# Mutational analysis of a nanobody against a SnoaL-like protein

A charged protein surface poses a chemical problem for a binder: every polar group that is covered gives up water and needs a suitable partner in return. The site considered here, on a SnoaL-like domain-containing protein from Pseudonocardiaceae, mixed acidic and basic side chains with small nonpolar ones across strands, loops and a short stretch of helix.

Target sequence: MQTTVHRLYAALAAGDVPAAAAVLRPDAVLHVPGTHPLAGEHAGIPAILEFLSATRARSDAGERIDVLDVLDGRDHVAVYCRVRAERGPATLDNPTVHLLRLEDDRVAEIWFHNREQAPVDAFWSGR

Starting nanobody (VHH): EVQLVESGGGVVQPGGSLRLSCVASRISIRYRYLAWYRQTPGNQRDWLATISRRGNASYADSVKGRFTVSRDNAKNTVYLQMNSLRPEDTALYYCRDVRDRYWGQGTLVTVSS

Backbone model:
């Protein structure tokens, strides 16, 4: 379980989209909280990849994820991390937990559990 | 427990159309994510499409533009509309709740002249 998760976050750090897709189930679902334009449910690998593309379109260089700890459970992994992004002088520094459900050694669902949602909403809304 | 039953398979000519149904019992599909898969003999099941709770869908490249998934929560049913069918679409078709590990019997689609 941790190997799959480490592969995902390594792929994301490298911007390696095929490697990230390879560790997701094709019917995986990403749940993004909030009221900003990127919030909602993104069902299936193509929708998840469109979410990643949208973060790049609305920021200088997309999101950078600093993994602080990986907490392994039976069917879930909690990734304690900080997610950073910039748009000119606007900055995001988001302490968060990504909760991942694994199935057959692939990521099946992802939830973002942000410590504070208001700054996340403001950043992605362009404020 | 969730029970999903696929139906609507049959024999169709190349270029034809067919609509498959996936009827759920014992649970409401309103809050569920449903996916369609297919399987040919000797191969793993291939993912085709996933539909969100709100009805937004994503598709595998091999079927994009030809297949459309939809849901009717009042009938507790998910549909797969298949257009411009080809011989390589011949397979056993399954629907699945993305959180459940169960597979039904599927419904057979045969595309041949």
């Amino acid at each position: 379980m941790q190997t799959t998760v480490h592969r995902l976050y390594a792929a994301l750090a490298a911007g390696d989209v095929p490697a990230a897709a390879a560790v997701l189930r094709p019917d995986a679902v990403l749940h993004v909280p909030g009221t900003h334009p990127l919030a909602g449910e993104h069902a299936g690998i193509p929708a998840i990849l469109e979410f990643l593309s949208a973060t790049r379109a609305r920021s200088d260089a997309g999101e950078r994820i600093d993994v602080l700890d990986v907490l392994d459970g039976r069917d879930h992994v909690a990734v304690y991390c900080r997610v950073r992004a910039e748009r000119g002088p606007a900055t995001l520094d988001n302490p968060t937990v990504h909760l991942l459900r694994l199935e057959d050694d692939r990521v099946a669902e992802i939830w973002f559990h942000n410590r504070e949602q208001a700054p996340v909403d403001a950043f992605w809304s362009g404020r | 427990e969730v029970q999903l039953v696929e139906s609507g398979g049959g024999v169709v000519q190349p270029g034809g159309s067919l609509r498959l149904s996936c009827v759920a019992s014992r649970i409401s599909i309103r809050y569920r994510y449903l996916a369609w898969y297919r399987q040919t003999p000797g191969n793993q099941r291939d993912w085709l499409a996933t539909i969100s709770r709100r009805g937004n869908a994503s598709y595998a490249d091999s079927v994009k533009g030809r297949f459309t998934v939809s849901r009717d929560n009042a009938k507790n049913t998910v549909y797969l509309q298949m257009n411009s069918l080809r011989p390589e679409d011949t397979a056993l078709y399954y629907c699945r709740d993305v959180r459940d590990r169960y597979w039904g019997q599927g419904t057979l689609v045969t595309v041949s002249s």

Structures and outcomes alike were computed, with no affinity measurement behind them. Residues were numbered sequentially along each chain, without an antibody numbering scheme. Each variant was made from, and compared with, the best design so far, termed the template.

## R53F

Binder Arg53, in CDR2, formed a salt bridge with target Glu41. Its mutation to phenylalanine was predicted to be severely damaging. No reliable binding geometry emerged, plausibly because a bulky nonpolar ring offered the carboxylate neither a countercharge nor a hydrogen bond.

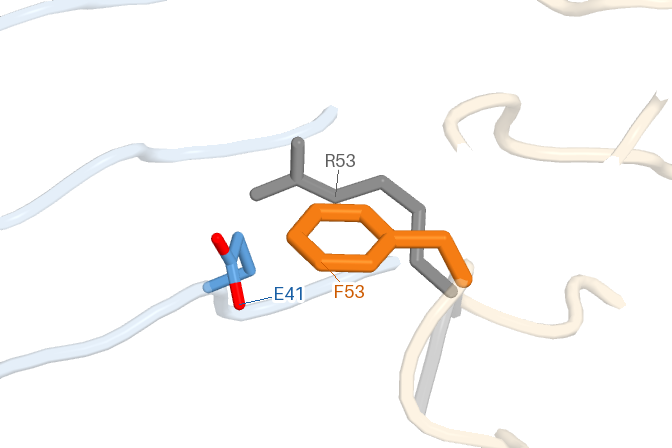
R53F beside target Glu41, with the old side chain in gray, the new one in orange and target residues in blue. Dashes in these pictures mark polar contacts in a single prediction; some don't hold up in repeat predictions, and the text doesn't count them.

## R53S+R96Q

Serine replaced binder Arg53, the partner of target Glu41, and glutamine replaced CDR3 Arg96, which bridged target Asp27 and Glu103 while lying near target Arg25. The pair was expected to reduce affinity sharply, and the complex could not be modelled with confidence. Withdrawing positive charge from these acidic residues was a likely cause, although the share of each mutation was unknown.

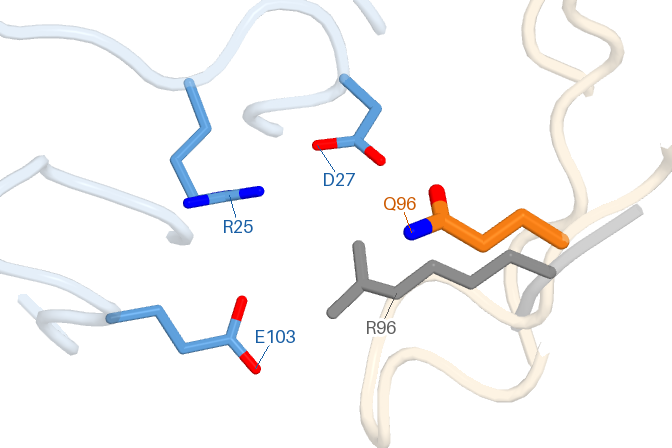
R96Q with target Arg25, Asp27 and Glu103.

## Y33K+R101K

Lysine was introduced at CDR1 Tyr33, which lay against target Val29, His31 and Glu41 and hydrogen-bonded to the last, and at CDR3 Arg101, which paired with target Asp104. This variant was predicted to be strongly deleterious and had no dependable orientation on the target. Placing a charge beside nonpolar Val29 may have been costly, but the second mutation could also have contributed.

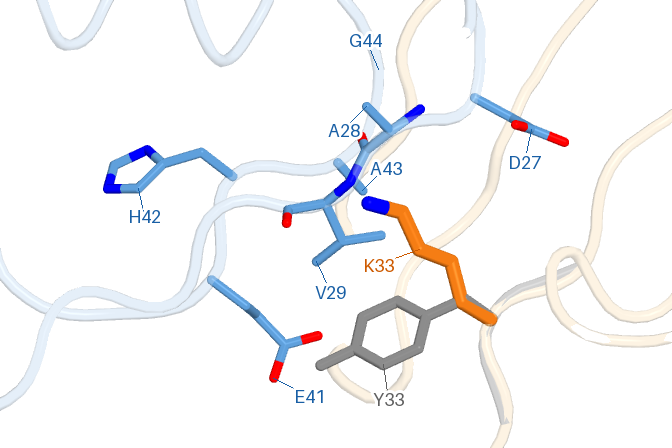
Y33K laid onto the template's pose, near target Asp27, Val29, Glu41 and Ala43.

## R99V+D100Y

In CDR3, Arg99, which rested against target Glu109 in a salt bridge, became valine, and Asp100, which had no persistent contact, became tyrosine. The combination was predicted to be deleterious. Val99 only grazed target Arg101 and Glu109, Tyr100 found no steady partner, and the binder's Arg101 came close to the target's Arg101. Exchanging an attractive charge pair for a repulsive one may have explained the decline, though neither mutation was tested alone.

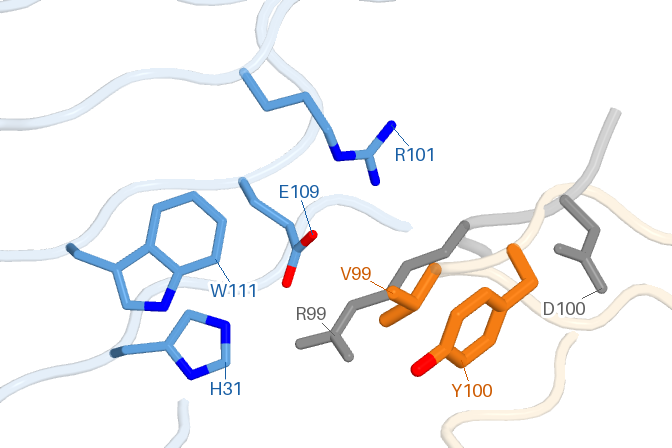
R99V+D100Y with target His31, Arg101, Glu109 and Trp111.

## Y33R

Binder Tyr33, in contact with target Val29, His31 and Glu41, was changed to arginine. A large loss of affinity was predicted, with no convincing model of the complex. Although arginine could in principle have paired with Glu41, the result suggested that a long, charged side chain was poorly suited to the surface around Val29.

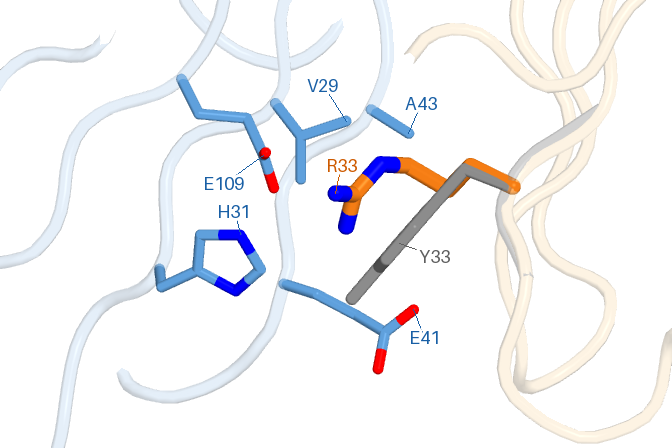
Y33R laid onto the template's pose, near target Val29, His31, Glu41 and Glu109.

## S52W+S58E

In CDR2, tryptophan replaced Ser52, which brushed target Ala43, and glutamate replaced Ser58, which hydrogen-bonded to the Ala43 backbone and touched target Pro46. Together they were predicted to be highly damaging, leaving the binder's placement uncertain. The indole may have been too large, or the glutamate may have disrupted the backbone hydrogen bond while adding charge near an acidic surface.

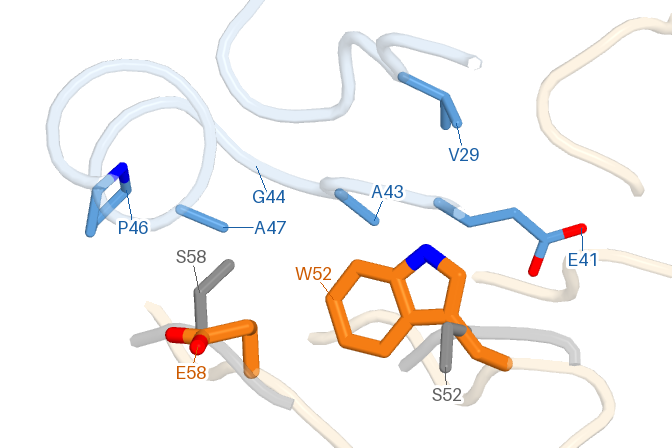
S52W+S58E with target Glu41, Ala43, Gly44 and Pro46.

## R96N

Binder Arg96, salt-bridged to target Asp27 and Glu103, was mutated to asparagine. This change alone was expected to reduce affinity greatly, and it gave no trustworthy complex. A short, neutral amide presumably could not span both carboxylates, whose attraction to the arginine appeared to outweigh any repulsion from target Arg25.

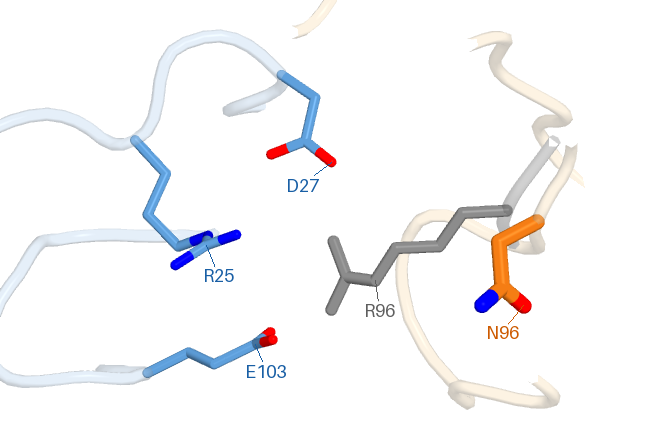
R96N with target Arg25, Asp27 and Glu103.

## R96F+R99H

Phenylalanine took the place of binder Arg96, the partner of target Asp27 and Glu103, and histidine that of binder Arg99, the partner of target Glu109. The variant was predicted to be severely deleterious, and its contacts could not be assigned. As with R96N, the loss of charge at position 96 may have sufficed, leaving the effect of His99 unresolved.

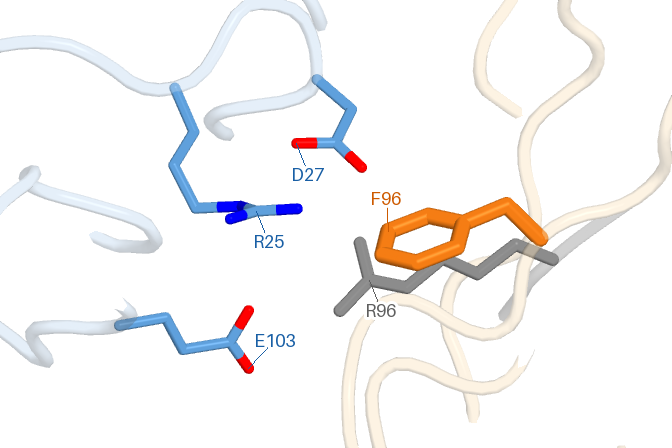
R96F with target Arg25, Asp27 and Glu103.

## Y33E+R53Y

Binder Tyr33 and Arg53 both engaged target Glu41, through a hydrogen bond and a salt bridge respectively. Changing the first to glutamate and the second to tyrosine was predicted to be very damaging. No well-defined complex resulted, perhaps because Glu41 lost a positive partner and gained a negative neighbour at once.

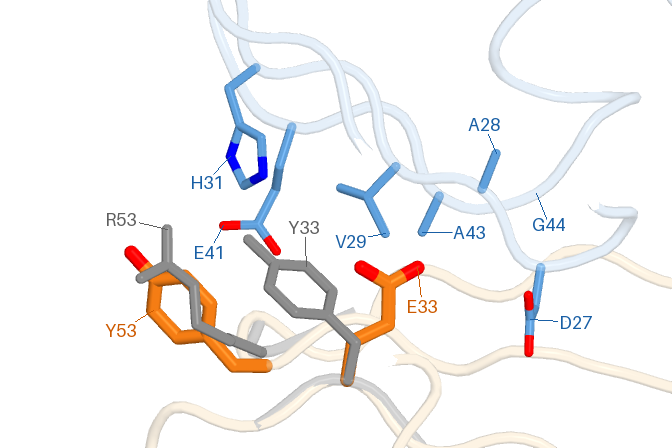
Y33E+R53Y laid onto the template's pose, near target Val29, His31 and Glu41.

## Y33A

Alanine removed the ring of binder Tyr33, which covered target Val29 and His31 and hydrogen-bonded to target Glu41. The mutation was predicted to be advantageous, and this variant succeeded the starting design as the template. Ala33 made only glancing contact with Val29, so new contacts did not explain the gain. A smaller, uncharged side chain may have let the surrounding interface settle more comfortably.

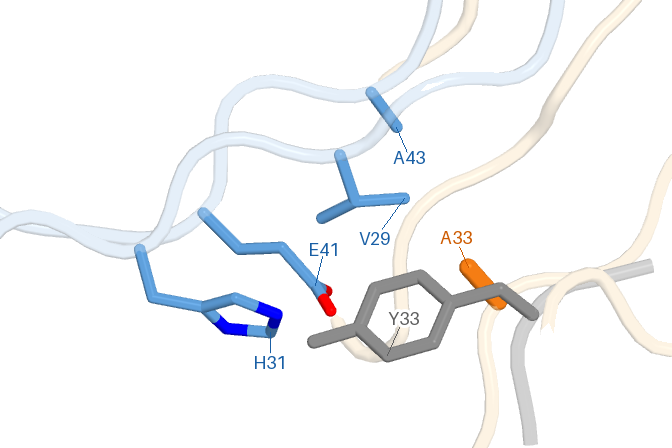
Y33A with target Val29, His31, Glu41 and Ala43.

## T50I

Thr50, in CDR2, sat against target Asp27 and Ala43. Its mutation to isoleucine was expected to enhance affinity and was carried forward. Ile50 touched the same residues, while binder Ala35 lost its contact with Asp27. Isoleucine kept the β-branched shape of threonine but exchanged the hydroxyl for an ethyl group, which probably filled the space beside Ala43 better.

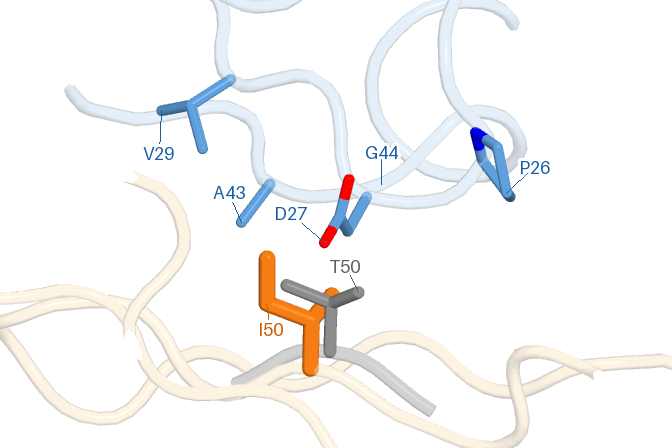
T50I with target Pro26, Asp27, Val29, Ala43 and Gly44.

## A33L

Binder Ala33, which scarcely reached target Val29, was enlarged to leucine. The change was predicted to be neutral, and the template kept alanine. Leu33 made fuller contact with Val29, but binder Ser58 no longer touched target Pro46, and binder Arg99 approached the like charge of target Arg101. These effects may have cancelled one another.

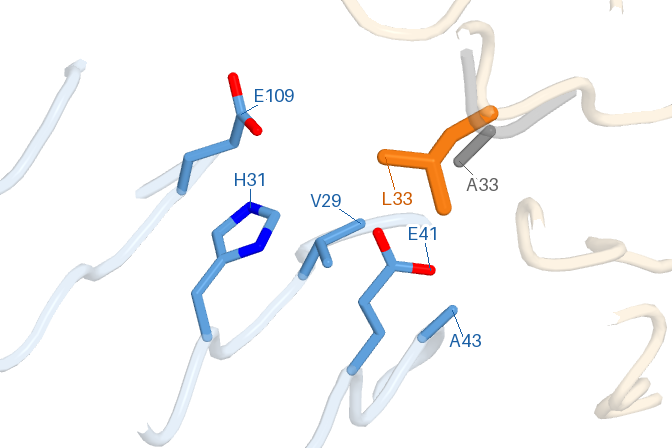
A33L with target Val29, His31, Glu41 and Glu109.

## S52Y+R54L

In the template, binder Ser52 lay against target Glu41, which binder Arg54 only skimmed. Their mutation to tyrosine and leucine, respectively, was predicted to be strongly damaging, and no credible binding mode remained. Together with the earlier tryptophan variant, this suggested little room for a ring at position 52, although both variants carried a second mutation.

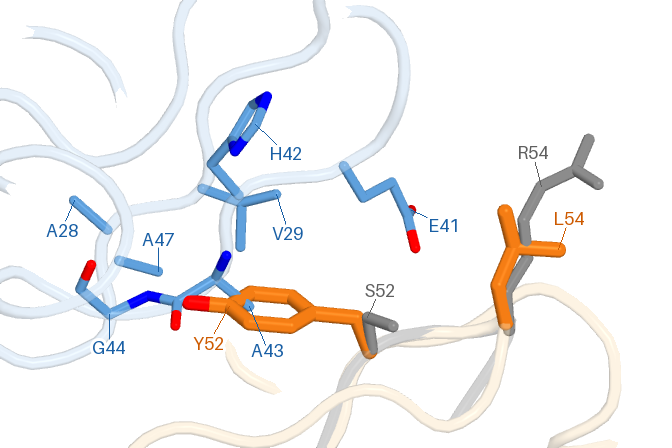
S52Y+R54L laid onto the template's pose, near target Glu41, His42 and Ala43.

## A33V+R101G

Valine replaced binder Ala33, in light contact with target Val29, and glycine replaced binder Arg101, salt-bridged to target Asp104. Predicted to be beneficial, the pair entered the template. Val33 nestled against Val29, and binder Ile50 gained contact with target Gly44. The Asp104 bridge disappeared, as did the bridge from binder Arg99 to target Glu109 and the contact of binder Ser58 with target Pro46. A closer nonpolar fit may have outweighed these losses, but the contributions of valine and glycine could not be separated.

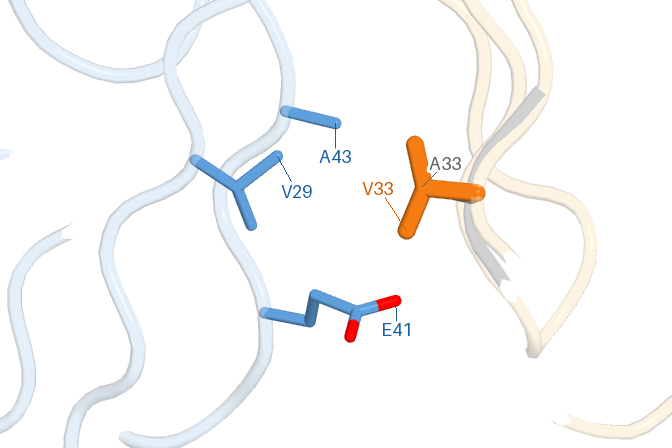
A33V with target Val29, Glu41 and Ala43.

## R96H+V98Y

In CDR3, histidine replaced Arg96, the partner of target Asp27 and Glu103, and tyrosine replaced Val98, which touched Asp27 and hydrogen-bonded through its backbone to target Arg101. Affinity was expected to fall steeply, and the binder could not be placed reliably. Histidine, shorter and mostly uncharged at neutral pH, probably could not sustain the salt bridges, and the tyrosine may have added crowding.

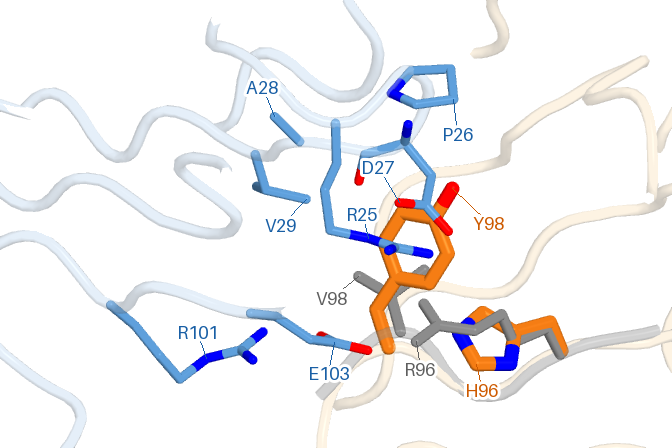
R96H+V98Y laid onto the template's pose, near target Arg25, Asp27, Arg101 and Glu103.

## I50M

Binder Ile50, seated against target Asp27, Ala43 and Gly44, was changed to methionine. The mutation was predicted to be highly deleterious. Met50 reached the same residues, so the contacts did not account for the difference. One possibility was that this position preferred a compact, β-branched side chain to a longer one that had more flexibility to lose on binding.

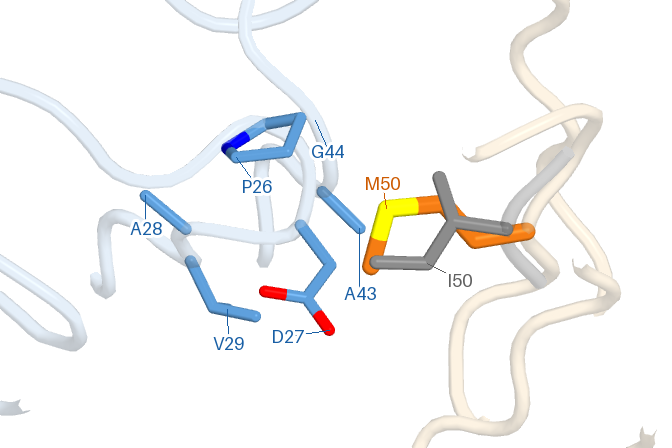
I50M with target Asp27, Val29, Ala43 and Gly44.

## S52N+R53S

Asparagine replaced binder Ser52, which rested on target Glu41, and serine replaced binder Arg53, which held the same glutamate through a salt bridge and a backbone hydrogen bond. The variant was predicted to be advantageous and became the template. Asn52 kept the contact and added a hydrogen bond to the Glu41 backbone, while Ser53 bonded to Glu41 through both backbone and side chain. Short polar residues thus appeared able to substitute jointly for the salt bridge. In hindsight, the predicted damage from R53S+R96Q more likely arose at position 96.

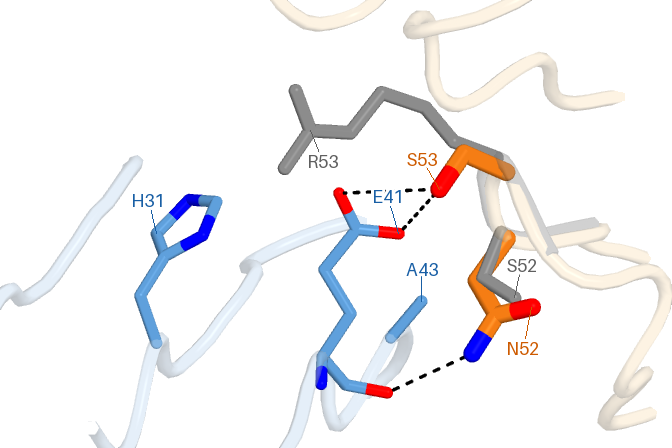
S52N+R53S with target His31, Glu41 and Ala43.

## S53V

Binder Ser53, hydrogen-bonded to target Glu41 through its hydroxyl and backbone, was mutated to valine. This was expected to reduce affinity, and serine was retained. Val53 preserved the backbone bond and lay against Glu41, but the side-chain bond was gone. As with phenylalanine here, a nonpolar group probably compensated poorly for covering a carboxylate.

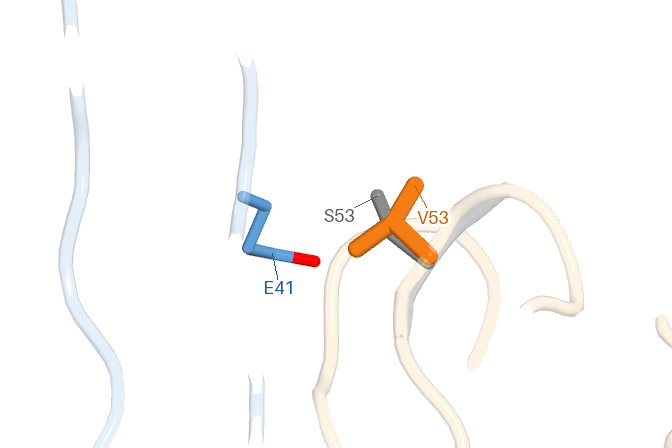
S53V with target Glu41.

## The accumulated mutations: Y33V+T50I+S52N+R53S+R101G

The best design overall was the template established by S52N+R53S, and it was predicted to bind far better than the starting nanobody.

Final sequence: EVQLVESGGGVVQPGGSLRLSCVASRISIRYRVLAWYRQTPGNQRDWLAIINSRGNASYADSVKGRFTVSRDNAKNTVYLQMNSLRPEDTALYYCRDVRDGYWGQGTLVTVSS

Its interface was modelled with confidence and retained contacts from the binder's framework: Tyr37 hydrogen-bonded to target Asp27, and Trp47 lay against target Pro26 and Pro46.

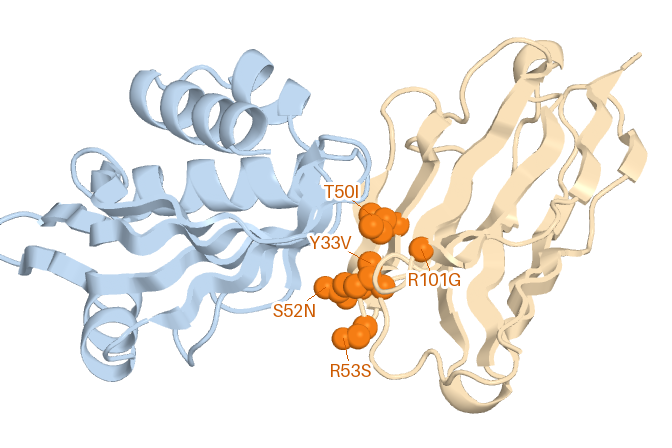
The whole final complex, with the target in pale blue, the binder in pale orange and the side chains that differ from the start as orange spheres.

## What this target asked of a binder

The predictions favored arginine at binder position 96, bridging target Asp27 and Glu103; every variant lacking it was predicted to be severely damaging. Around this anchor, binder Tyr37, Trp47 and Val98 engaged the target loop bearing Pro26 and Asp27, and binder Ser58 bonded to the backbone of target Ala43, although none of these four was tested alone.

Elsewhere, the favored side chains were compact: a small aliphatic residue at binder position 33 facing target Val29, isoleucine at position 50 against target Asp27, Ala43 and Gly44, and short hydrogen-bonding residues at positions 52 and 53 around target Glu41. Salt bridges to target Glu41, Asp104 and Glu109 were dispensable in the final context.

The predictions argued against charge at binder position 33, methionine at 50, nonpolar residues at 53 and, less certainly, aromatic rings at 52. Overall, they favored one well-placed positive charge, supported by close nonpolar contacts and hydrogen bonds.